# A nanobody against a DUF429 domain-containing protein from Bacillaceae

The chemical problem at this site is to cover a largely helical surface that mixes charged, polar and greasy side chains. Lysines and a glutamate lie among serines, an asparagine, a threonine, tyrosines and a leucine, and any polar group that a binder buries must trade water for a new partner. The target is a DUF429 domain-containing protein from Bacillaceae, possibly a single domain of it. All structures and binding effects here are computed predictions, not measurements.

Target sequence: MVYLTLRGIKLTREIENLPKAFPISIVEVHPGAAIGARVTEKELEYVLTYKKNLSSRKYLKNWFEQQNVTGLPNGVENESHSIDSCAAALAAWHWADPSLNPKWIFSAQPPLHPFDYCC

Starting nanobody: QVQLVESGGGLVQVGGSLRLSCVVSGSISDKYIFGWYRQAPGKRREMVADIFRAGGTDYAGSVKGRFTISRDNAKKTSYLQMNNVKPEDTGVYYCRLLSYDDYWGQGTQVTVSS

Modelled complex:
Amino acid sequence: MVYLTLRGIKLTREIENLPKAFPISIVEVHPGAAIGARVTEKELEYVLTYKKNLSSRKYLKNWFEQQNVTGLPNGVENESHSIDSCAAALAAWHWADPSLNPKWIFSAQPPLHPFDYCC
Amino acid sequence: QVQLVESGGGLVQVGGSLRLSCVVSGSISDKYIFGWYRQAPGKRREMVADIFRAGGTDYAGSVKGRFTISRDNAKKTSYLQMNNVKPEDTGVYYCRLLSYDDYWGQGTQVTVSS
């Protein structure tokens, strides 16, 4: 936990210090929950296993395309962190788009929880 | 305690066929993947085939069209039918059972001879 918290603070500060041409919003996402909240019961086995199983990640790559997460690079299925990133992007998209909704949201509670947490 | 026991390995001639079996003993969740992996000397263990509980399959490109994975959920058994075997199929074949937990068999040797 300490390492994840420190890396999150560092990344957030780096984003805040960048020159920006447009406003940036930040939301926290649990990748496994974001996928699990959207799949059918038959699809749960892919969500439960993708961190250790390439065939599951291959399935999820195609599943993200069906969720309109397009333009995924070749080899995204090779690492579970890349699948996590796709899941985070999907949830963040649904959180930010006024025509969509995330599956659930916990509102920010500063100072300890400065950002919303969604799926 | 969960145990995976492979059987059916041995010597097979190039172009021949061999059927591997993997029997699971012990109490496990019913949401699990059977996988077959193989390792040749000096090489990394590689995926050969996976079969999901619902029946979906995935194969390594080098075995697609030649090997068939199947499962019998009532017997808690997976099979790997190896047809038209090639020398590069030689190696130790491992059964894998994956859910929340990750279980491996001890392996069975397959040797393809000319």
């Amino acid at each position: 936990m300490v390492y994840l918290t420190l890396r999150g603070i560092k990344l957030t500060r780096e984003i805040e210090n960048l020159p920006k041409a447009f406003p940036i919003s930040i939301v926290e996402v649990h990748p496994g929950a974001a996928i699990g909240a959207r799949v059918t019961e038959k699809e749960l086995e892919y969500v439960l296993t993708y961190k250790k199983n390439l065939s599951s990640r291959k399935y999820l790559k195609n599943w993200f395309e069906q969720q309109n997460v397009t333009g995924l690079p070749n080899g995204v299925e090779n690492e579970s962190h890349s699948i996590d990133s796709c899941a985070a992007a999907l949830a963040a998209w649904h959180w930010a788009d006024p025509s969509l909704n995330p599956k659930w949201i916990f509102s920010a509670q500063p100072p300890l929880h400065p950002f919303d947490y969604c799926c | 305690q969960v145990q995976l026991v492979e059987s059916g390995g041995g010597l097979v001639q190039v172009g021949g066929s061999l059927r591997l079996s993997c029997v699971v003993s012990g109490s496990i969740s019913d949401k699990y993947i059977f996988g077959w992996y193989r390792q040749a000397p000096g090489k990394r263990r590689e995926m050969v085939a996976d079969i999901f509980r619902a029946g979906g399959t995935d194969y390594a490109g080098s075995v697609k069209g030649r090997f068939t994975i199947s499962r019998d959920n009532a017997k808690k058994t997976s099979y790997l039918q190896m047809n038209n075997v090639k020398p590069e199929d030689t190696g130790v074949y491992y059964c894998r059972l994956l859910s929340y937990d990750d279980y491996w068999g001890q392996g069975t040797q397959v040797t393809v001879s000319s």

Numbering is sequential along each chain and follows no antibody scheme. In the starting model, the binder's CDR2 supplies much of the interface. Its Phe52 lies against the target's Glu45, Tyr46, Ser55 and Ser56, while its Asp50 and Asp58 hydrogen-bond to the target's Ser55. From CDR3, Arg96 hydrogen-bonds to the backbone of the target's Lys52. Each round mutates the running best and is compared with it.

## Round 1: leucine 98 to proline

The binder's Leu98, in CDR3, rests against the target's Thr49, Lys52 and Asn53. With proline there, predicted binding moves sharply downward. The variant cannot be placed on the target with confidence. Proline shortens the side chain and constrains the backbone, and either effect could unseat the loop.

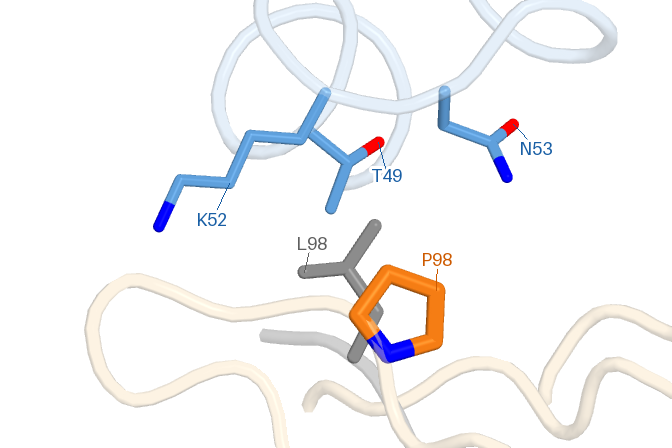
Leucine 98 to proline, overlaid on the earlier pose, with the old side chain gray, the new one orange and the target's Thr49, Lys52 and Asn53 blue. These views use one predicted model apiece and draw its polar contacts as dashes; the description keeps to bonds found in a majority of the models.

## Round 2: isoleucine 33 to leucine

The binder's Ile33, in CDR1, touches the target's Thr49. Modelled binding is enhanced by the mutation. Leucine keeps that contact and also reaches the target's Asn53, probably because its branch sits farther from the backbone. This variant becomes the running best.

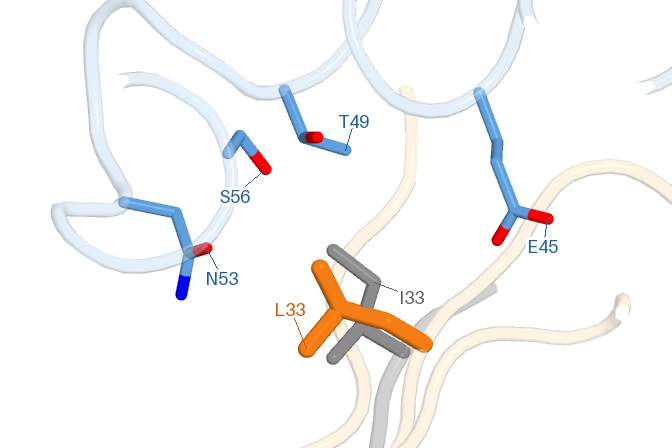
Isoleucine 33 to leucine, near the target's Glu45, Thr49, Asn53 and Ser56.

## Round 3: alanine 54 to tyrosine

The binder's Ala54, in CDR2, makes a backbone hydrogen bond to the target's Glu45. The tyrosine variant shows essentially no change in predicted affinity. The ring leans on the target's Lys42, but the hydrogen bond is gone, so the two may offset each other. The running best keeps alanine.

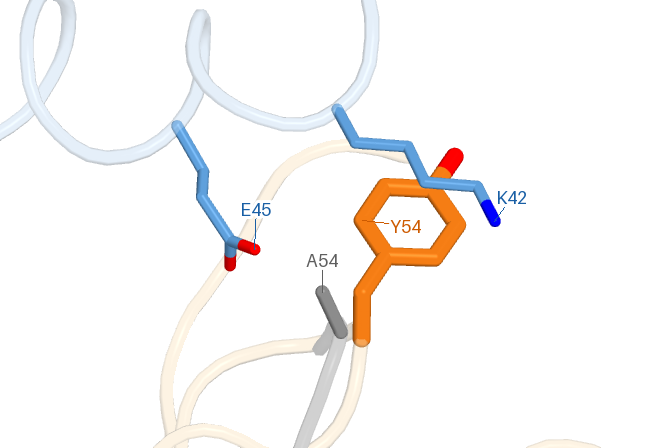
Alanine 54 to tyrosine, with the target's Lys42 and Glu45.

## Round 4: serine 99 to glycine

The binder's Ser99, in CDR3, only grazes the target's Leu48 and Thr49. Computed binding after the mutation is about the same. Glycine makes equally faint contact, which suggests that the hydroxyl contributes little. Serine stays.

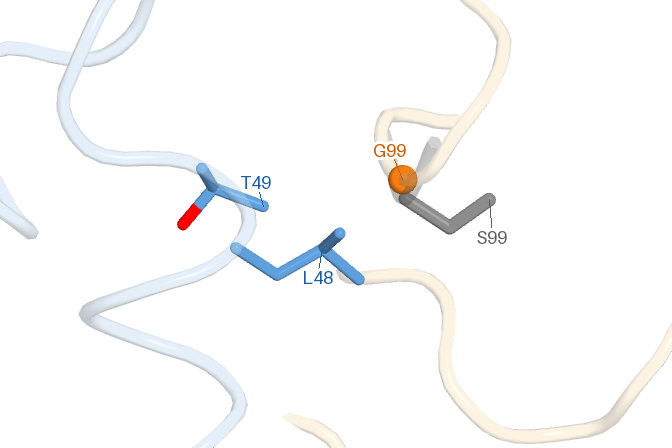
Serine 99 to glycine, beside the target's Leu48 and Thr49.

## Round 5: lysine 31 to isoleucine, alanine 54 to tyrosine

The binder's Lys31, in CDR1, lies against the target's Leu48, and Ala54 has its backbone bond to the target's Glu45. The predicted verdict on the pair is a gain, and both mutations enter the running best.

Tyr54 again meets the target's Lys42, while Ile31 has no lasting contact. The binder's Tyr32 now settles onto the target's Leu48 and Thr49, although its Leu98 loses touch with the target's Asn53. Since tyrosine 54 alone is neutral, the mutation at 31 seems to matter, alone or in concert with it, perhaps by letting Tyr32 move in.

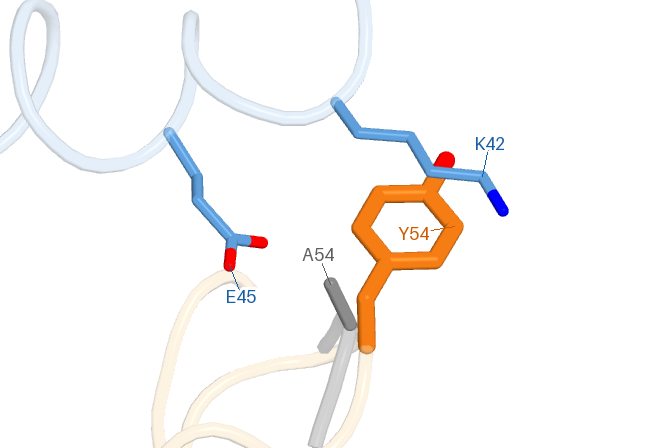
Alanine 54 to tyrosine in this pairing, with the target's Lys42 and Glu45.

## Round 6: tyrosine 32 to glycine, arginine 53 to histidine

The binder's Tyr32 covers the target's Glu45, Leu48 and Thr49, and the backbone of its Arg53, in CDR2, hydrogen-bonds to that glutamate. After these mutations, the binder is expected to bind far more loosely. No reliable pose emerges. Losing the ring or the positive charge near the glutamate could each be responsible, and neither mutation is kept.

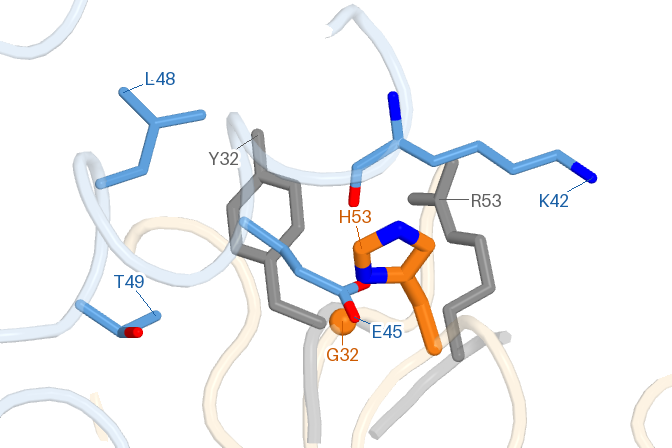
Tyrosine 32 to glycine and arginine 53 to histidine, overlaid on the earlier pose near the target's Lys42, Glu45, Leu48 and Thr49.

## Round 7: phenylalanine 52 to tyrosine, aspartate 58 to glycine

The binder's Phe52 sits among the target's Glu45, Tyr46, Ser55 and Ser56. Its Asp58 hydrogen-bonds to the target's Ser55 and forms a salt bridge with the target's Lys58. The direction of predicted binding is downward, so the pair is dropped.

Tyr52 keeps most of the ring's contacts and adds hydrogen bonds to the target's Asn53 and Ser56. Gly58, however, holds nothing, and the binder's Asp50 fits less closely against the target's Ser55. The lost aspartate may outweigh the new bonds, but the tyrosine is not tested alone.

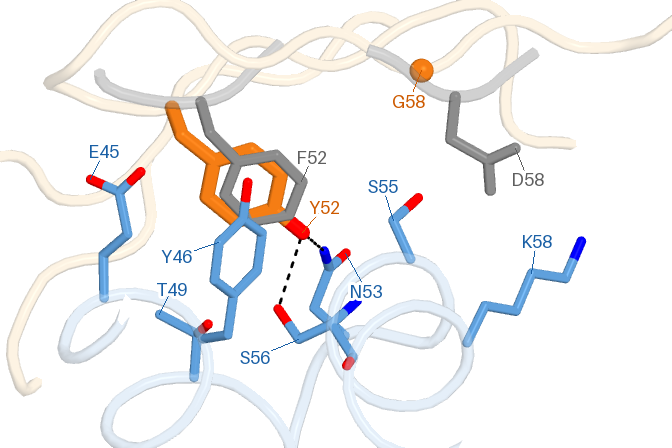
Phenylalanine 52 to tyrosine and aspartate 58 to glycine, with target residues including Tyr46, Asn53, Ser55, Ser56 and Lys58.

## Round 8: aspartate 30 to serine

The binder's Asp30, in CDR1, makes no consistent contact with the target. Modelled binding is essentially unaffected by the mutation. Serine is equally detached, so this charge appears to matter little, and aspartate remains.

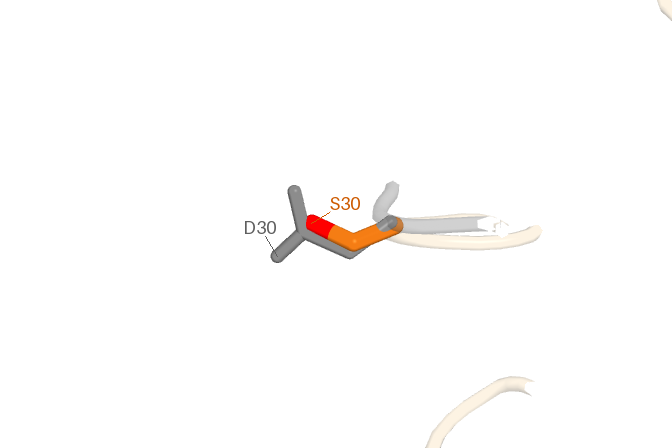
Aspartate 30 to serine, with no target residue near enough to draw.

## Round 9: arginine 53 to serine, aspartate 102 to tyrosine

The binder's Arg53 bonds through its backbone to the target's Glu45, and Asp102, in CDR3, brushes the target's Lys52. This variant shows a large loss in predicted affinity and is set aside. Its position on the target is uncertain. Each mutation removes a charge near an opposite one on the target, so either could contribute.

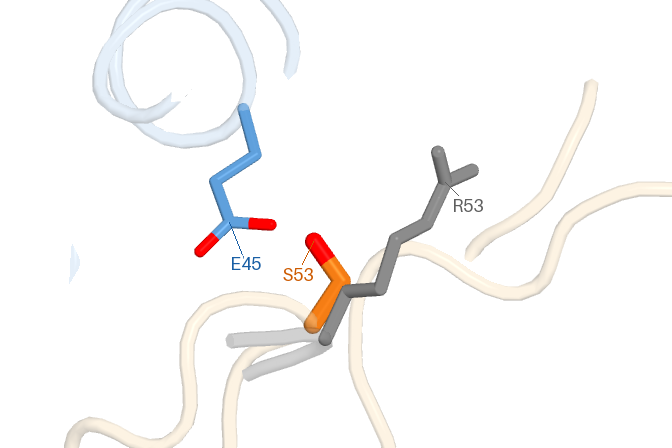
Arginine 53 to serine, overlaid on the earlier pose beside the target's Glu45.

## Round 10: leucine 33 to tyrosine, aspartate 58 to isoleucine

The binder's Leu33 touches the target's Thr49 and Asn53, while Asp58 engages the target's Ser55 and Lys58. Computed binding after the pair is much weaker, and the running best stands.

Tyr33 hydrogen-bonds to the target's Asn53 but leaves Thr49. Ile58 still touches the target's Ser55, yet can form neither the hydrogen bond nor the salt bridge. The binder's Leu98 regains the target's Asn53, while Asp50 loosens against the target's Ser55. An oversized ring and lost polar pairing are both plausible causes.

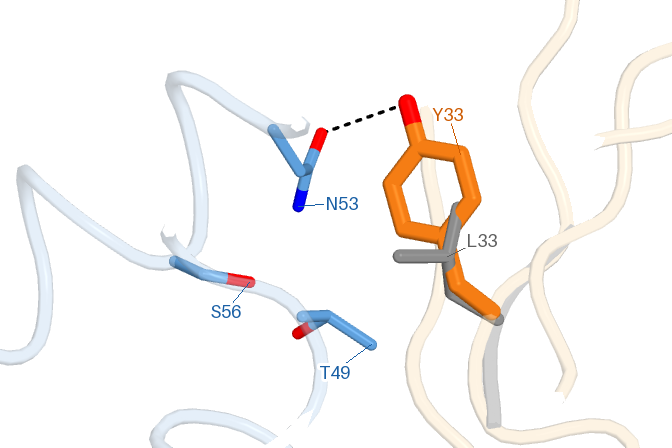
Leucine 33 to tyrosine, near the target's Thr49, Asn53 and Ser56.

## Round 11: aspartate 50 to serine, aspartate 58 to asparagine

Both binder aspartates hydrogen-bond to the target's Ser55, with Asp50 also bonding to the target's Asn53 and Asp58 pairing with its Lys58. The predicted verdict is a heavy loss, and both aspartates stay. Modelling finds no convincing complex. Serine and asparagine can still hydrogen-bond, so polarity alone seems insufficient at one or both positions, where charge or reach may count.

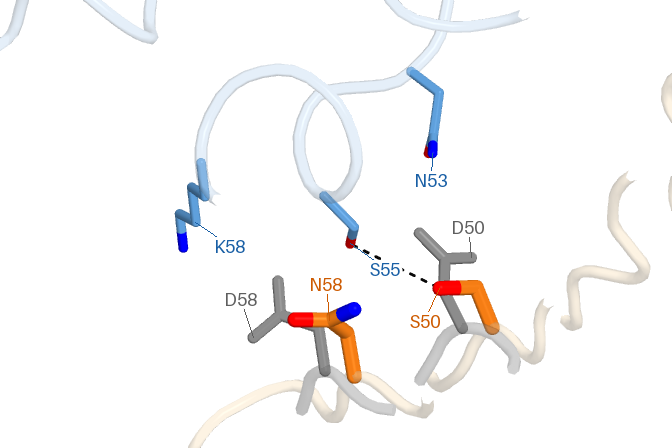
Aspartate 50 to serine and aspartate 58 to asparagine, with the target's Asn53, Ser55 and Lys58.

## Round 12: leucine 33 to phenylalanine, arginine 53 to glycine

The binder's Leu33 fits against the target's Thr49 and Asn53, and Arg53 has its backbone bond to the target's Glu45. With both replaced, the binder likely binds far more loosely in the model, so neither mutation is retained. There is no dependable pose to inspect. A ring may crowd position 33, while glycine removes a charge and makes CDR2 more flexible.

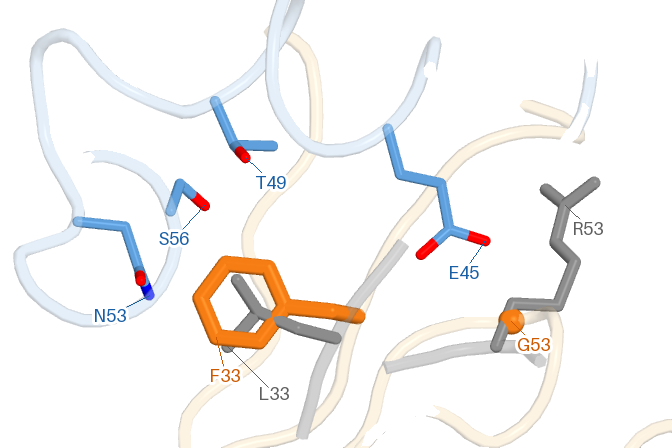
Leucine 33 to phenylalanine and arginine 53 to glycine, near the target's Glu45, Thr49, Asn53 and Ser56.

## Round 13: phenylalanine 52 to leucine

The binder's Phe52 spans the target's Glu45, Tyr46, Ser55 and Ser56. With leucine, predicted binding turns steeply downward, and phenylalanine is kept.

Leu52 reaches only the target's Tyr46. The effect spreads, as the binder's Leu33 loses the target's Thr49 and Asp50 loses its snug fit against the target's Ser55. This single mutation suggests that hydrophobicity is not enough: the broad, flat ring probably seats its neighbors too.

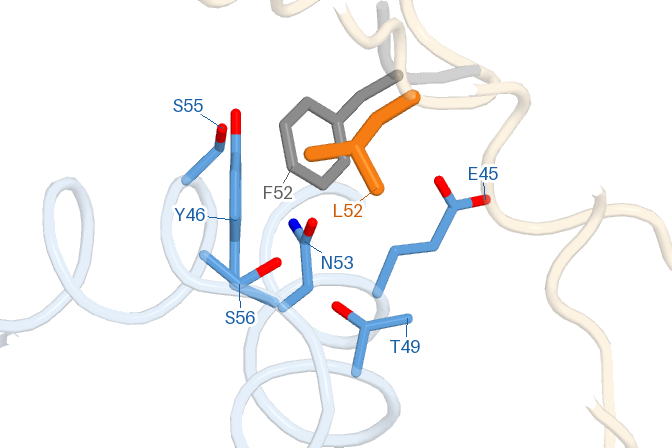
Phenylalanine 52 to leucine, with target residues including Glu45, Tyr46, Thr49, Ser55 and Ser56.

## Round 14: tyrosine 32 to arginine, tyrosine 54 to aspartate

The binder's Tyr32 lies over the target's Glu45, Leu48 and Thr49, and Tyr54 leans on the target's Lys42. Modelled binding is greatly diminished by the pair, which is discarded. No trustworthy arrangement is found. The new charges might look complementary to the target's glutamate and lysine, but they probably cannot replace the surface that one or both rings cover.

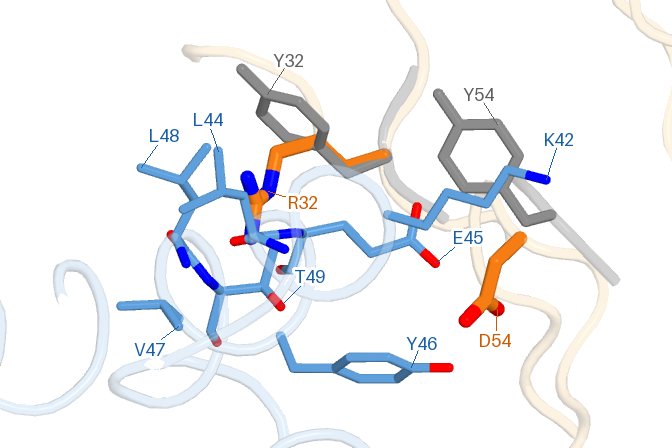
Tyrosine 32 to arginine and tyrosine 54 to aspartate, overlaid on the earlier pose near target residues including Lys42, Glu45, Leu48 and Thr49.

## Round 15: glycine 56 to tryptophan, tyrosine 100 to aspartate

The binder's Gly56, in CDR2, skims the target's Tyr46, and Tyr100, in CDR3, scarcely reaches the target's Lys52. This variant shows a gain in predicted affinity and becomes the running best.

Trp56 spreads across the target's Tyr46, Ser55 and Tyr59, offering a large ring to an aromatic patch. Asp100 remains marginal, though its charge may suit the target's nearby Lys52. The contacts point toward tryptophan, but the two mutations are not separated. In this model, the binder's Arg53 forms a salt bridge with the target's Glu45, which Tyr54 now touches as well.

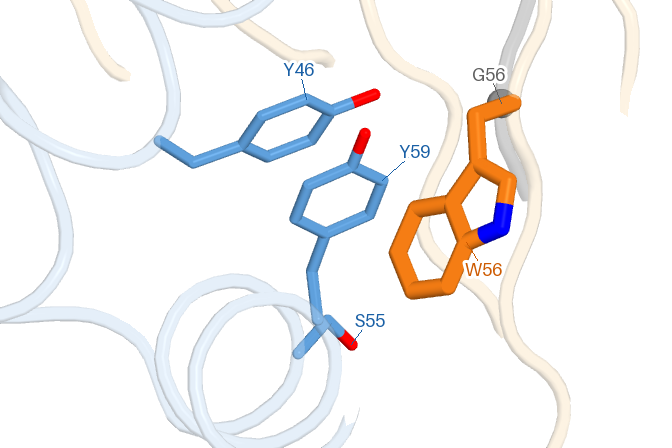
Glycine 56 to tryptophan, with the target's Tyr46, Ser55 and Tyr59.

## Round 16: tyrosine 54 to leucine, tryptophan 56 to tyrosine

The binder's Tyr54 contacts the target's Lys42 and Glu45, and Trp56 covers the target's Tyr46, Ser55 and Tyr59. Computed binding after these mutations is weaker, so the running best is unchanged.

Leu54 keeps the target's Lys42 but not Glu45, and Tyr56 keeps the target's tyrosines but not Ser55. The binder's Tyr32 also slips off the glutamate. Both replacements are smaller, and reduced coverage is the likely cost.

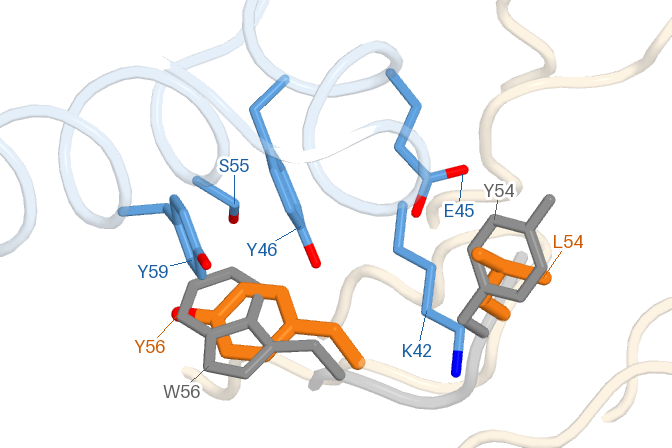
Tyrosine 54 to leucine and tryptophan 56 to tyrosine, with the target's Lys42, Glu45, Tyr46, Ser55 and Tyr59.

## Round 17: arginine 53 to leucine, aspartate 58 to tyrosine

The binder's Arg53 and Asp58 form salt bridges with the target's Glu45 and Lys58, respectively. The predicted verdict is a large loss, and the pair is not adopted.

Leu53 makes only a backbone hydrogen bond to the glutamate, and Tyr58 rests against the target's Ser55 and Lys58 without polar pairing. The binder's Asp50 loses its bond to the target's Asn53 and its close fit on Ser55, while Tyr54 leaves the glutamate. A new hydrogen bond from the binder's Arg96 to the target's Asn53 apparently cannot compensate for all this.

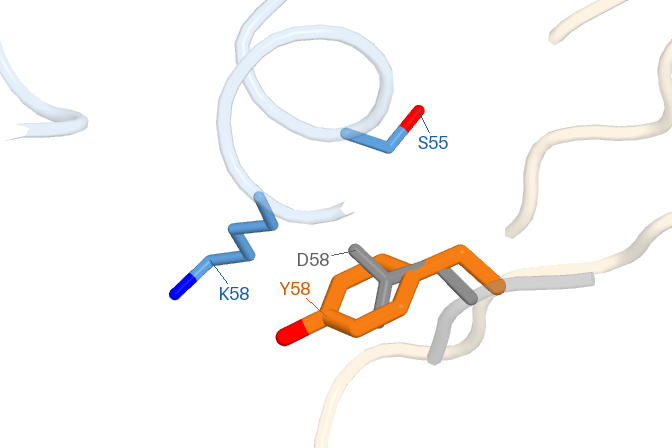
Aspartate 58 to tyrosine, with the target's Ser55 and Lys58.

## The resulting design

The best design overall comes from round 15. It carries lysine 31 to isoleucine, isoleucine 33 to leucine, alanine 54 to tyrosine, glycine 56 to tryptophan and tyrosine 100 to aspartate. It is predicted to bind far better than the starting nanobody, although its modelled interface is only moderately confident.

Final sequence: QVQLVESGGGLVQVGGSLRLSCVVSGSISDIYLFGWYRQAPGKRREMVADIFRYGWTDYAGSVKGRFTISRDNAKKTSYLQMNNVKPEDTGVYYCRLLSDDDYWGQGTQVTVSS

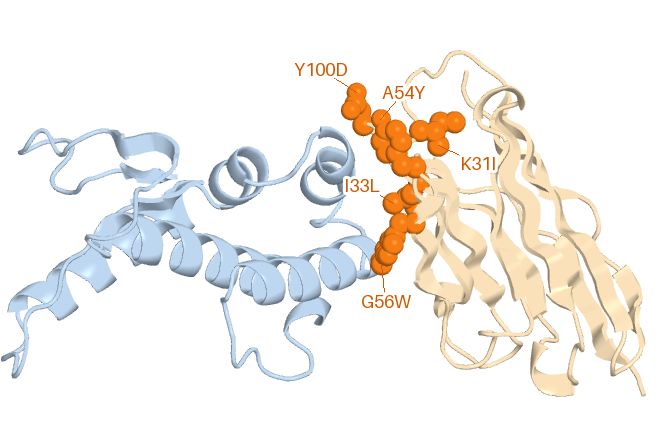
The whole final complex, with the target pale blue, the binder pale orange and side chains that differ from the start as orange spheres.

## What this target wants from a binder

The predictions favor broad aromatic side chains over the target's helices. The clearest case is the binder's Phe52, against the target's Glu45, Tyr46, Ser55 and Ser56. Paired mutations also support Tyr32 over the target's Leu48 and Thr49, Trp56 over its Tyr46 and Tyr59, and, less firmly, Tyr54 by its Lys42. Near the target's Thr49, leucine is favored at binder positions 33 and 98.

The models also favor matched charges around those rings: the binder's Asp50 and Asp58 at the target's Asn53, Ser55 and Lys58, and its Arg53 at the target's Glu45. Every variant replacing one of these fares worse, though always with a second mutation present. The binder's Arg96 bonds to the backbone of the target's Lys52 but is never varied.

Binder positions 30 and 99 tolerate the small residues tried. The predictions argue against proline at 98 and leucine at 52 and, more tentatively, against rings at 33 or giving up the charges at 50, 53 and 58.